# Fitting an antibody Fv to a DUF3297 family protein

A glutamine in a partly charged loop marks this site on a DUF3297 family protein from Burkholderiales, with a hydrophobic patch beside it. All structures and binding effects here were computed rather than measured, and may be mistaken.

Target sequence, possibly a single domain: MSDTTRPPLPDHLSVDPRSPHFHREVCEHAIGIRFNGKERQDVEEYCVSEGWIKVPAGRTLDRKGRPLLIKLKGAVEAYYA

Starting Fv: VH: EVHLVESGGGLVQPGRSLRLSCAASGFTFDNYYMHWVRQAPGKGLEWVSDIYGYNGGAGYADSVKGRFTVSRDNAKNSLYLQMNSLRGEDTAIYYCAKGGNSGLGSFKNTLDVWGQGTTVTVSS VL: DIQMTQSPILLSASVGDRVTITCRASQSVYNFLNWYQQRTNGSPRLLIYAASKLQSGVPSRFSGSGSGTDFTLTINSLQPDDEADYYCQQSDIYAPPTFGAGTRLEIK

The two are predicted to dock like this:
């Protein structure tokens, strides 16, 4: 890879390839999320402008891959790690 | 430095139970998915279970559902696997492994640090 | 479950050679594909994540490529310490992790 900058992080991003907010070029990179000033490792979707993240609600993911997500509202910062 | 050390393996008869432990150090344990992966003698790797630190959400391979229970104690930086109703096919080296760090869930199944393993032999 | 098929099962090569190992997923896993090395009597070690990203501390002679269903691990300029078993693993967040059956790389 020559001198290519990573694409700008989108306002809204999901890690789910089936989501319209999935961006393969972005999700190929390590991405950090700080929520209300605290780093989180469990974020599956974020929106900076609307101020929320979606995280698993603590239930086992079954073989169908359908997690129960909860939305947490707050200040969101996304950055390339 | 990140370290994972498994213990609790041994020789047991079919139908009996064992509890495995994994002691973790060198990272903020609560922030990460932790995994159990096993390897039968002369065979490849098989994912067994995972558990998330913040909410305790757990997953299991079909081959162990209903018999194995994963748990963690974040105050002790420890991961556990309770193995009940053991069968011969559960004979394996059991590895503790750490999920990756991204801030997104896309690396939770990327096993970036592994322990040395503990051996479980189930034999009559 | 997503089945991962590796080939070859056994690979014999000399120091300095360039070798490739392939991995095929039974359905698209996009770029969610990892490669691990396991030396004799050792634990697995992550080499490549996200199909092509080199894990910290892994020599640059290792590289990964592919997306969707077809993936390749390449080792350039084979070294004696590269003798090991190699495993691919899909890491799709909505599926249980599954591994290929492994490739044994023998030197000489």
């Amino acid at each position: 890879m020559s001198d290519t900058t990573r694409p700008p992080l989108p306002d809204h991003l999901s890690v789910d390839p089936r989501s319209p907010h999935f961006h393969r070029e972005v999700c190929e990179h390590a991405i950090g999320i700080r929520f209300n000033g605290k780093e989180r490792q469990d974020v599956e979707e974020y929106c900076v402008s609307e101020g929320w993240i979606k995280v698993p609600a603590g239930r086992t993911l079954d073989r169908k891959g359908r997690p129960l997500l909860i939305k947490l509202k707050g200040a969101v910062e996304a950055y390339y790690a | 430095e990140v370290h994972l050390v498994e213990s609790g393996g041994g020789l047991v008869q079919p139908g009996r139970s064992l509890r495995l432990s994994c002691a973790a150090s060198g990272f903020t344990f609560d922030n990460y998915y932790m995994h159990w992966v096993r390897q039968a003698p002369g065979k490849g790797l098989e994912w067994v279970s995972d558990i998330y630190g913040y909410n305790g959400g757990a997953g299991y391979a079909d081959s162990v559902k209903g018999r194995f229970t994963v748990s963690r104690d974040n105050a002790k930086n420890s991961l556990y696997l309770q193995m009940n109703s053991l069968r011969g096919e559960d004979t394996a080296i059991y590895y503790c492994a750490k999920g990756g760090n991204s801030g997104l869930g896309s690396f939770k199944n990327t096993l970036d640090v592994w322990g040395q393993g503990t051996t479980v032999t189930v034999s009559s | 479950d997503i089945q991962m098929t590796q080939s070859p099962i056994l690979l014999s090569a000399s120091v300095g050679d360039r070798v490739t190992i392939t991995c095929r997923a039974s359905q698209s896993v996009y770029n969610f594909l990892n490669w691990y090395q396991q030396r004799t009597n050792g634990s697995p070690r992550l080499l490549i994540y996200a199909a092509s990203k080199l894990q910290s501390g892994v020599p640059s002679r290792f590289s990964g490529s592919g997306s969707g269903t077809d993936f390749t691990l390449t080792i350039n300029s084979l070294q004696p310490d590269d003798e090991a078993d190699y495993y691919c693993q899909q890491s799709d967040i909505y599926a249980p992790p599954t591994f290929g059956a492994g490739t044994r790389l023998e030197i000489k």

Binder residues carry H: or L: for the heavy or light chain, numbered sequentially along each. Target residues have no prefix.

In the starting model, CDR-H3 made backbone hydrogen bonds to that glutamine, Q41, and to I31 and V43, while H:L104 nestled among V15, I31, I33 and V43. Aromatic residues of CDR-L1 rested on P17.

## 1. H:G103→T

H:G103→T was predicted to be harmful. This CDR-H3 glycine had hydrogen-bonded through its backbone to Q41 and to the main chain of I31. With threonine, the Fv could not be placed reliably, perhaps because such a close approach leaves little room for a side chain.

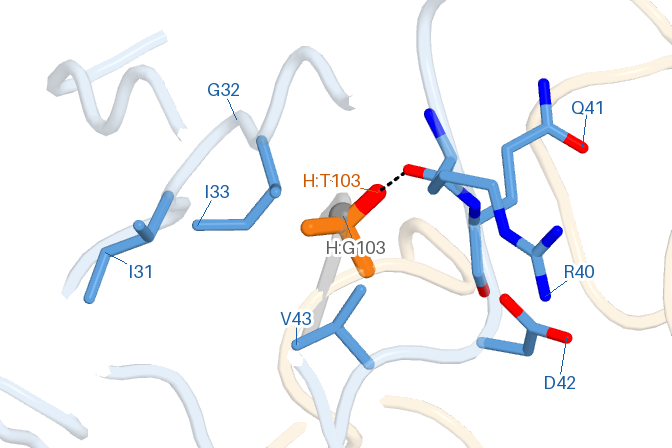
H:G103→T near I31, Q41 and V43, with the old side chain gray, the new one orange and target residues blue. Throughout, dashed lines are the polar contacts of just the one model drawn; some don't hold up in repeat predictions, and the text doesn't count them.

## 2. H:G103→V

Predicted binding was weaker with H:G103→V. Valine has roughly threonine's shape without the hydroxyl, and it too left the pose uncertain. That pointed to bulk or backbone geometry, more than polarity, as the difficulty.

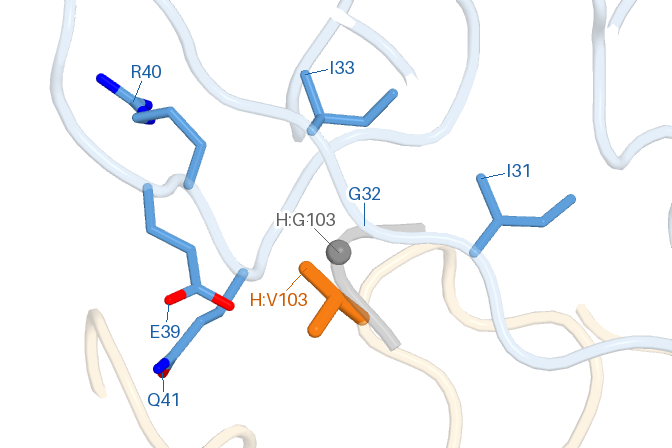
H:G103→V beside I31, G32 and Q41.

## 3. L:F32→G

L:F32→G lowered the predicted affinity. The CDR-L1 phenylalanine had lain against P17, and no dependable pose emerged without it. Aromatic faces pair well with proline rings, and glycine presumably could offer nothing in exchange.

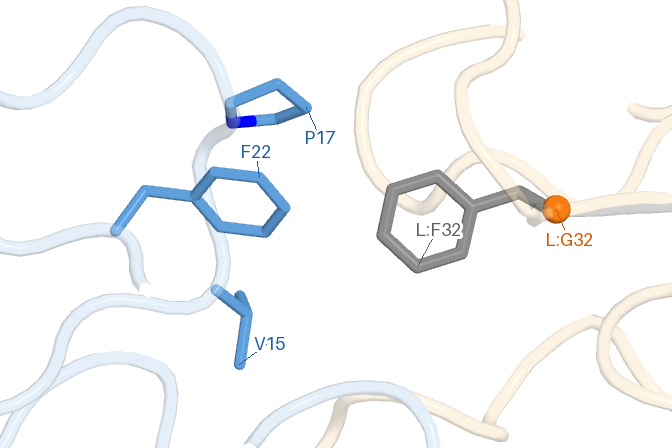
L:F32→G near V15, P17 and F22, with the variant laid onto the earlier pose.

## 4. H:K108→W

The candidate with H:K108→W was predicted to bind more weakly. The CDR-H3 lysine had formed a salt bridge with E44, whereas tryptophan gave no trustworthy complex. Both the lost charge and the large, rigid ring were possible causes.

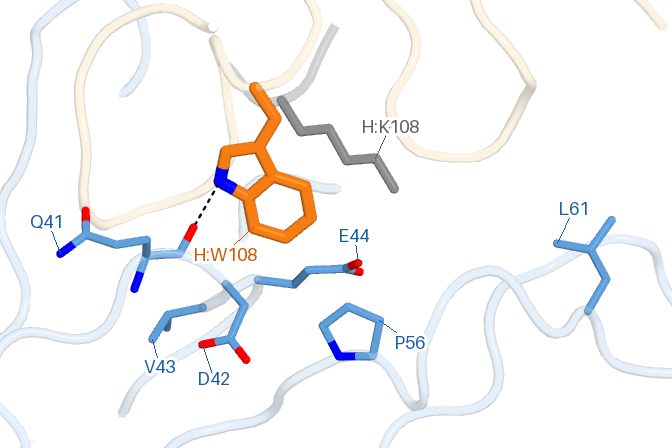
H:K108→W near D42, E44 and P56.

## 5. H:G103→F + H:L104→I

Together, H:G103→F + H:L104→I were predicted to be harmful. The glycine's backbone bonds and the leucine's fit in the hydrophobic patch gave way to an unresolved pose. Earlier results made the phenylalanine suspect, but isoleucine was never tested alone.

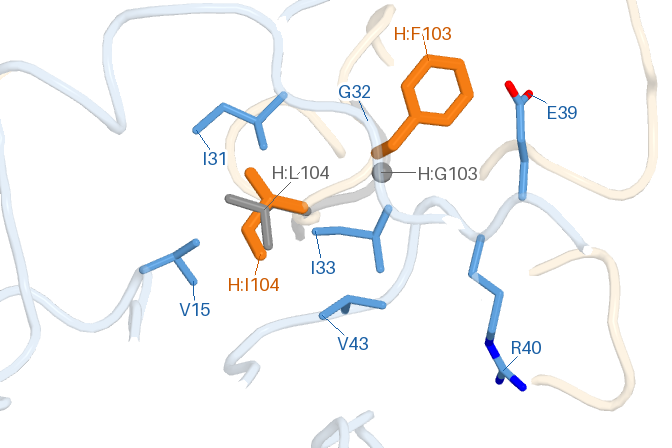
H:G103→F + H:L104→I among V15, I31, I33 and V43.

## 6. H:Y54→D + L:N31→Q

H:Y54→D + L:N31→Q strengthened predicted binding, and the pair became the running best. In CDR-H2, the tyrosine had only grazed E39 and D42, and the aspartate made no lasting contact. In CDR-L1, the asparagine had brushed E28, while the longer glutamine just reached F22 and R24. Such faint contacts did not explain the gain, and neither mutation could be credited separately.

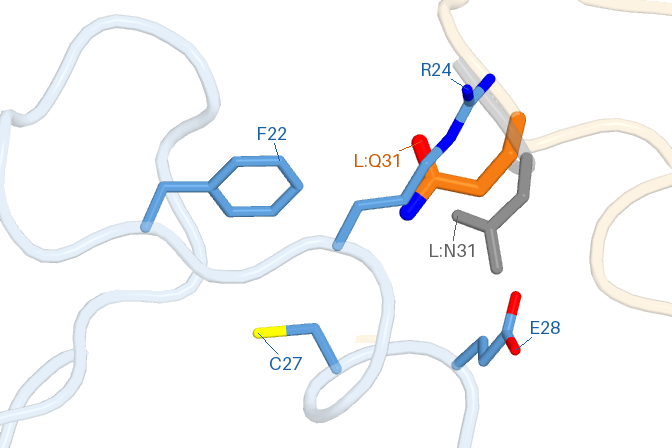
L:N31→Q near F22, R24 and E28.

## 7. H:K108→W

On this new background, H:K108→W gave weaker predicted binding. The lysine no longer had a persistent target partner, yet tryptophan again left the placement in doubt. A lost salt bridge therefore could not be the whole explanation; the ring might disturb CDR-H3 itself.

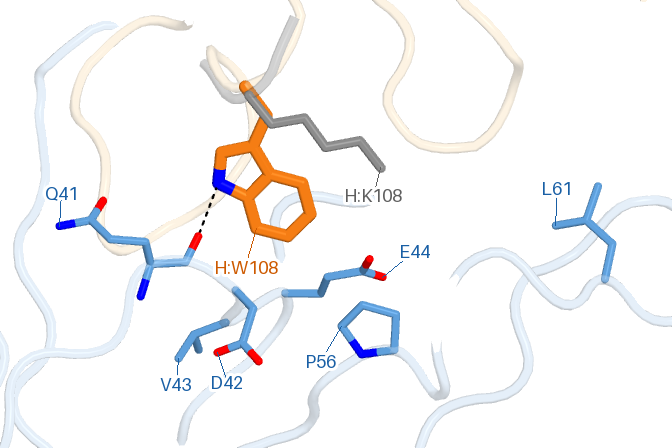
H:K108→W with D42, E44 and L61 nearby.

## 8. H:Y52→R

H:Y52→R was predicted to be harmless, with no clear gain, so the running best stood. The CDR-H2 tyrosine had leaned on Q41 and D42 and hydrogen-bonded to the Q41 backbone. Arginine kept the packing but lost that bond. The pose shifted, and the backbones of H:D30, H:G53 and H:D54 engaged Q41 as H:S102 let go, which may have evened things out.

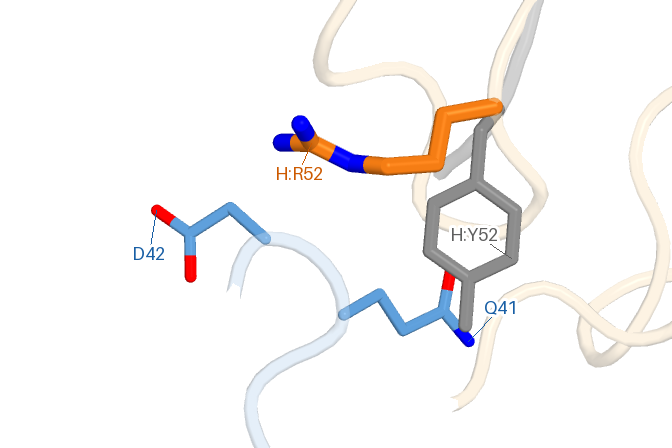
H:Y52→R beside Q41 and D42, with the old binder laid onto the new pose.

## 9. L:Q31→D

Predicted affinity fell sharply with L:Q31→D. The glutamine had only skimmed F22 and R24, but aspartate left no credible pose. Those light contacts hardly accounted for it, though repulsion from nearby E28 was plausible, since both neutral amides had been tolerated.

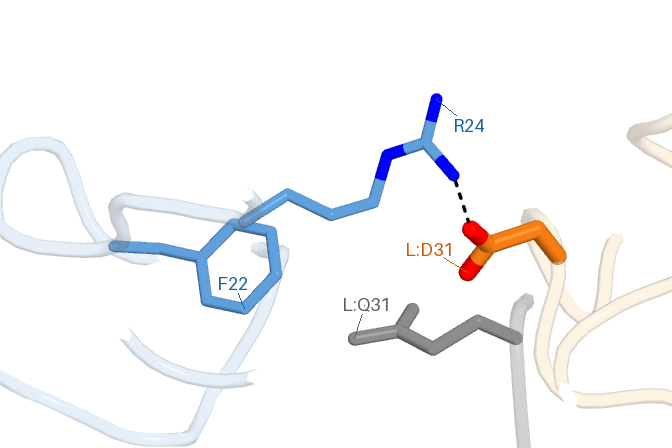
L:Q31→D near F22 and R24.

## 10. H:S102→D

H:S102→D was predicted to be very harmful. The CDR-H3 serine had bonded to Q41 through its backbone, and the variant could not be positioned with confidence. Aspartate has the same backbone atoms, so the likely cost was a larger, charged group pressed close to A30 and I31.

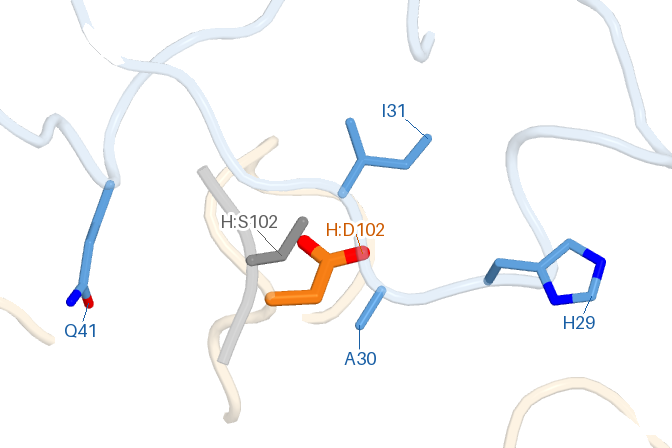
H:S102→D near A30, I31 and Q41.

## 11. H:G105→R

With H:G105→R, the Fv was predicted to bind much more tightly, and this became the running best. The CDR-H3 glycine had offered only a main-chain hydrogen bond to V43. Arginine kept it, lay along D42, E44 and P56, and formed a salt bridge with E44. A long, positive side chain apparently suited this acidic surface enough to outweigh the like charge of R59 nearby.

Elsewhere, H:S102 bonded to the I31 backbone, H:L104 reached C27, and H:S106 settled against V15 as L:I93 left it.

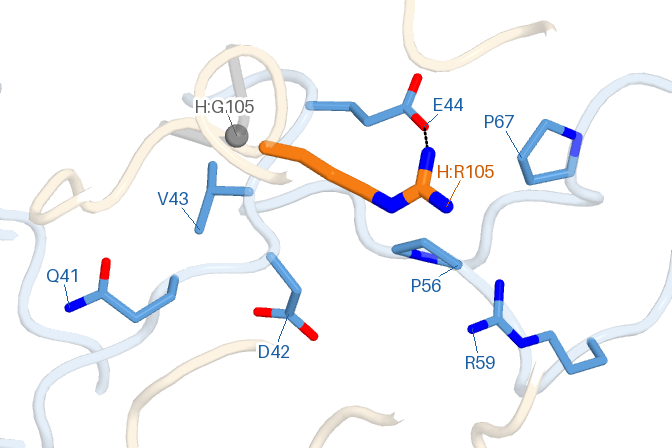
H:G105→R among D42, E44, P56 and R59.

## 12. H:G57→W + H:N101→L

Predicted binding was far weaker with H:G57→W + H:N101→L. The CDR-H2 glycine's backbone had hydrogen-bonded to R59, but tryptophan merely brushed G58 and R59. In CDR-H3, asparagine had lightly touched A30 and Q41, and leucine grazed only A30. H:L104 also lost contact with L13. The added bulk seemed to buy little packing, though the blame could not be divided.

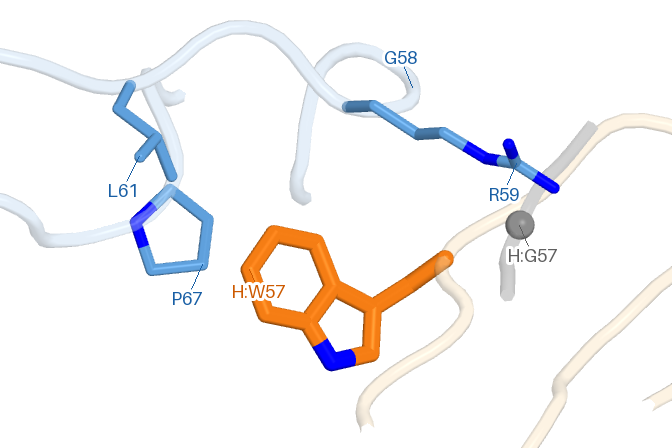
H:G57→W near G58, R59 and L61.

## 13. H:Y52→R

With H:R105 now in place, H:Y52→R made predicted affinity much lower. Arginine again stayed against Q41 and D42 without the tyrosine's hydrogen bond, and H:D30 and H:D54 again bonded to Q41. This time, however, H:Y32 came off Q41, H:Y33 came off D42, and H:A58 lost its backbone bond to R59. The same mutation evidently depended on how the neighboring contacts rearranged.

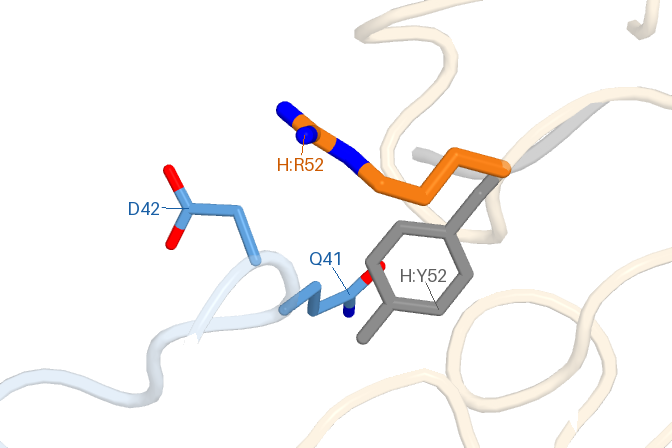
H:Y52→R beside Q41 and D42, with the old binder superposed on the new pose.

## 14. H:K108→W

Here, H:K108→W was predicted to be severely harmful. The lysine now sat near R59, an unfavorable pairing of charges, yet replacing it once more gave no reliable pose. Tryptophan had fared poorly whatever the lysine was touching, which suggested that the ring did not fit.

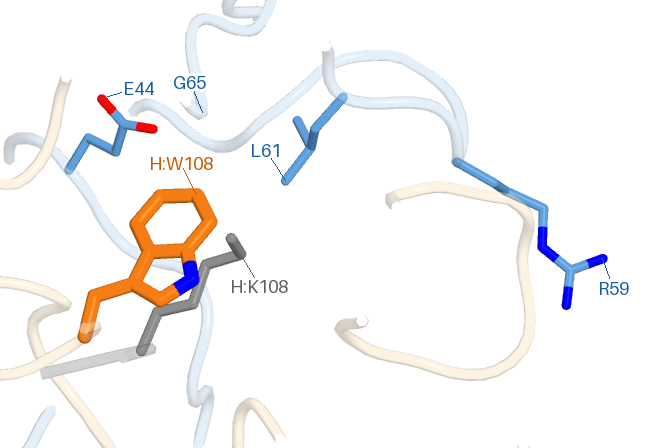
H:K108→W near E44, R59 and L61.

## 15. L:F32→M

The L:F32→M candidate was predicted to bind more weakly. Methionine still met P17, and H:F107 gained contact with E28, so the contacts alone did not explain the drop. Taken with the glycine result, it suggested that the proline prefers a flat aromatic face.

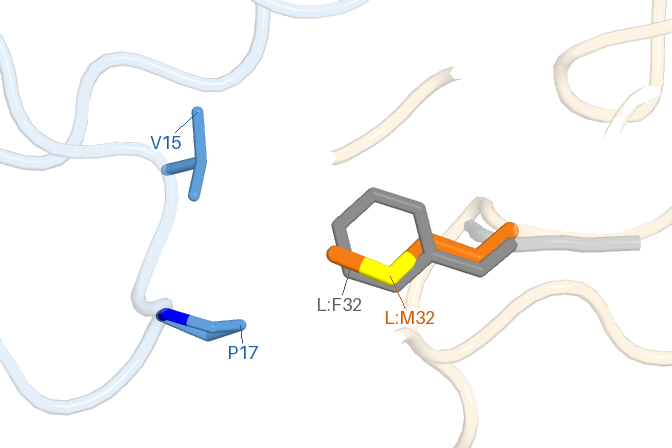
L:F32→M beside V15 and P17.

## 16. H:Y32→S

H:Y32→S was predicted to be helpful and became the running best. The CDR-H1 tyrosine had rested against Q41, which serine scarcely reached, and H:S102 lost its backbone bond to Q41. In return, H:N31 settled onto E39, R40 and Q41. Removing the ring probably let this neighbor approach the target loop.

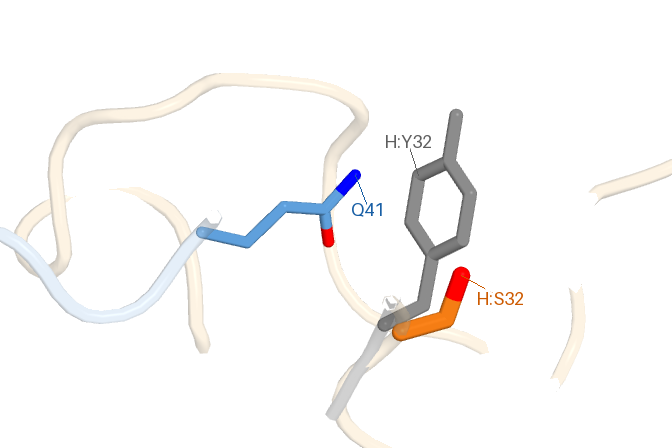
H:Y32→S beside Q41.

## The resulting design

The best design overall carried H:Y32→S + H:Y54→D + H:G105→R + L:N31→Q. Its predicted binding was far stronger than that of the start, with a confidently modelled interface.

Final Fv: VH: EVHLVESGGGLVQPGRSLRLSCAASGFTFDNSYMHWVRQAPGKGLEWVSDIYGDNGGAGYADSVKGRFTVSRDNAKNSLYLQMNSLRGEDTAIYYCAKGGNSGLRSFKNTLDVWGQGTTVTVSS VL: DIQMTQSPILLSASVGDRVTITCRASQSVYQFLNWYQQRTNGSPRLLIYAASKLQSGVPSRFSGSGSGTDFTLTINSLQPDDEADYYCQQSDIYAPPTFGAGTRLEIK

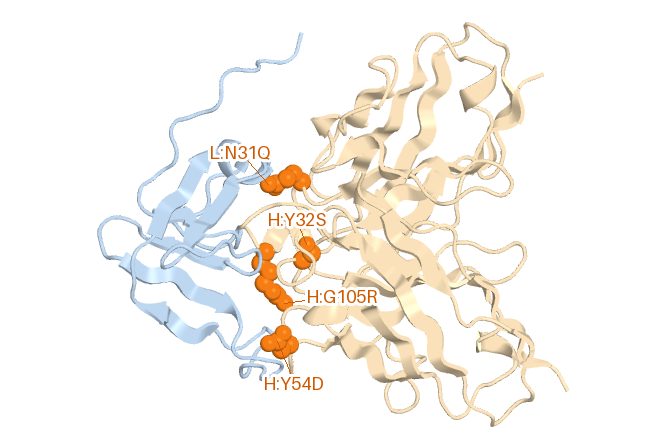
The final complex, with the target pale blue, the binder pale orange and side chains that differ from the start as orange spheres.

## What this target wants

The predictions favor a CDR-H3 that bonds to the main chain at I31 and V43, with a small serine at H:102 and glycine at H:103. Leucine at H:104 fills the patch formed by L13, V15, C27, I31 and I33. Arginine at H:105, the source of the clearest predicted gain, covers D42 and P56 and pairs with E44.

Around this core, the models favor tyrosine at H:52 against Q41 and D42, a small residue at H:32, and phenylalanine at L:32 on P17. In the final model, L:Y30 also lay on P17 and L:Y94 engaged E44, R66 and P67. Salt bridges joined H:D50 to R59 and L:K53 to E28, though none of these binder positions was varied.

The predictions argue against added bulk at H:103, tryptophan at H:108, aspartate at H:102 or L:31, and the combination of large hydrophobic residues at H:57 and H:101.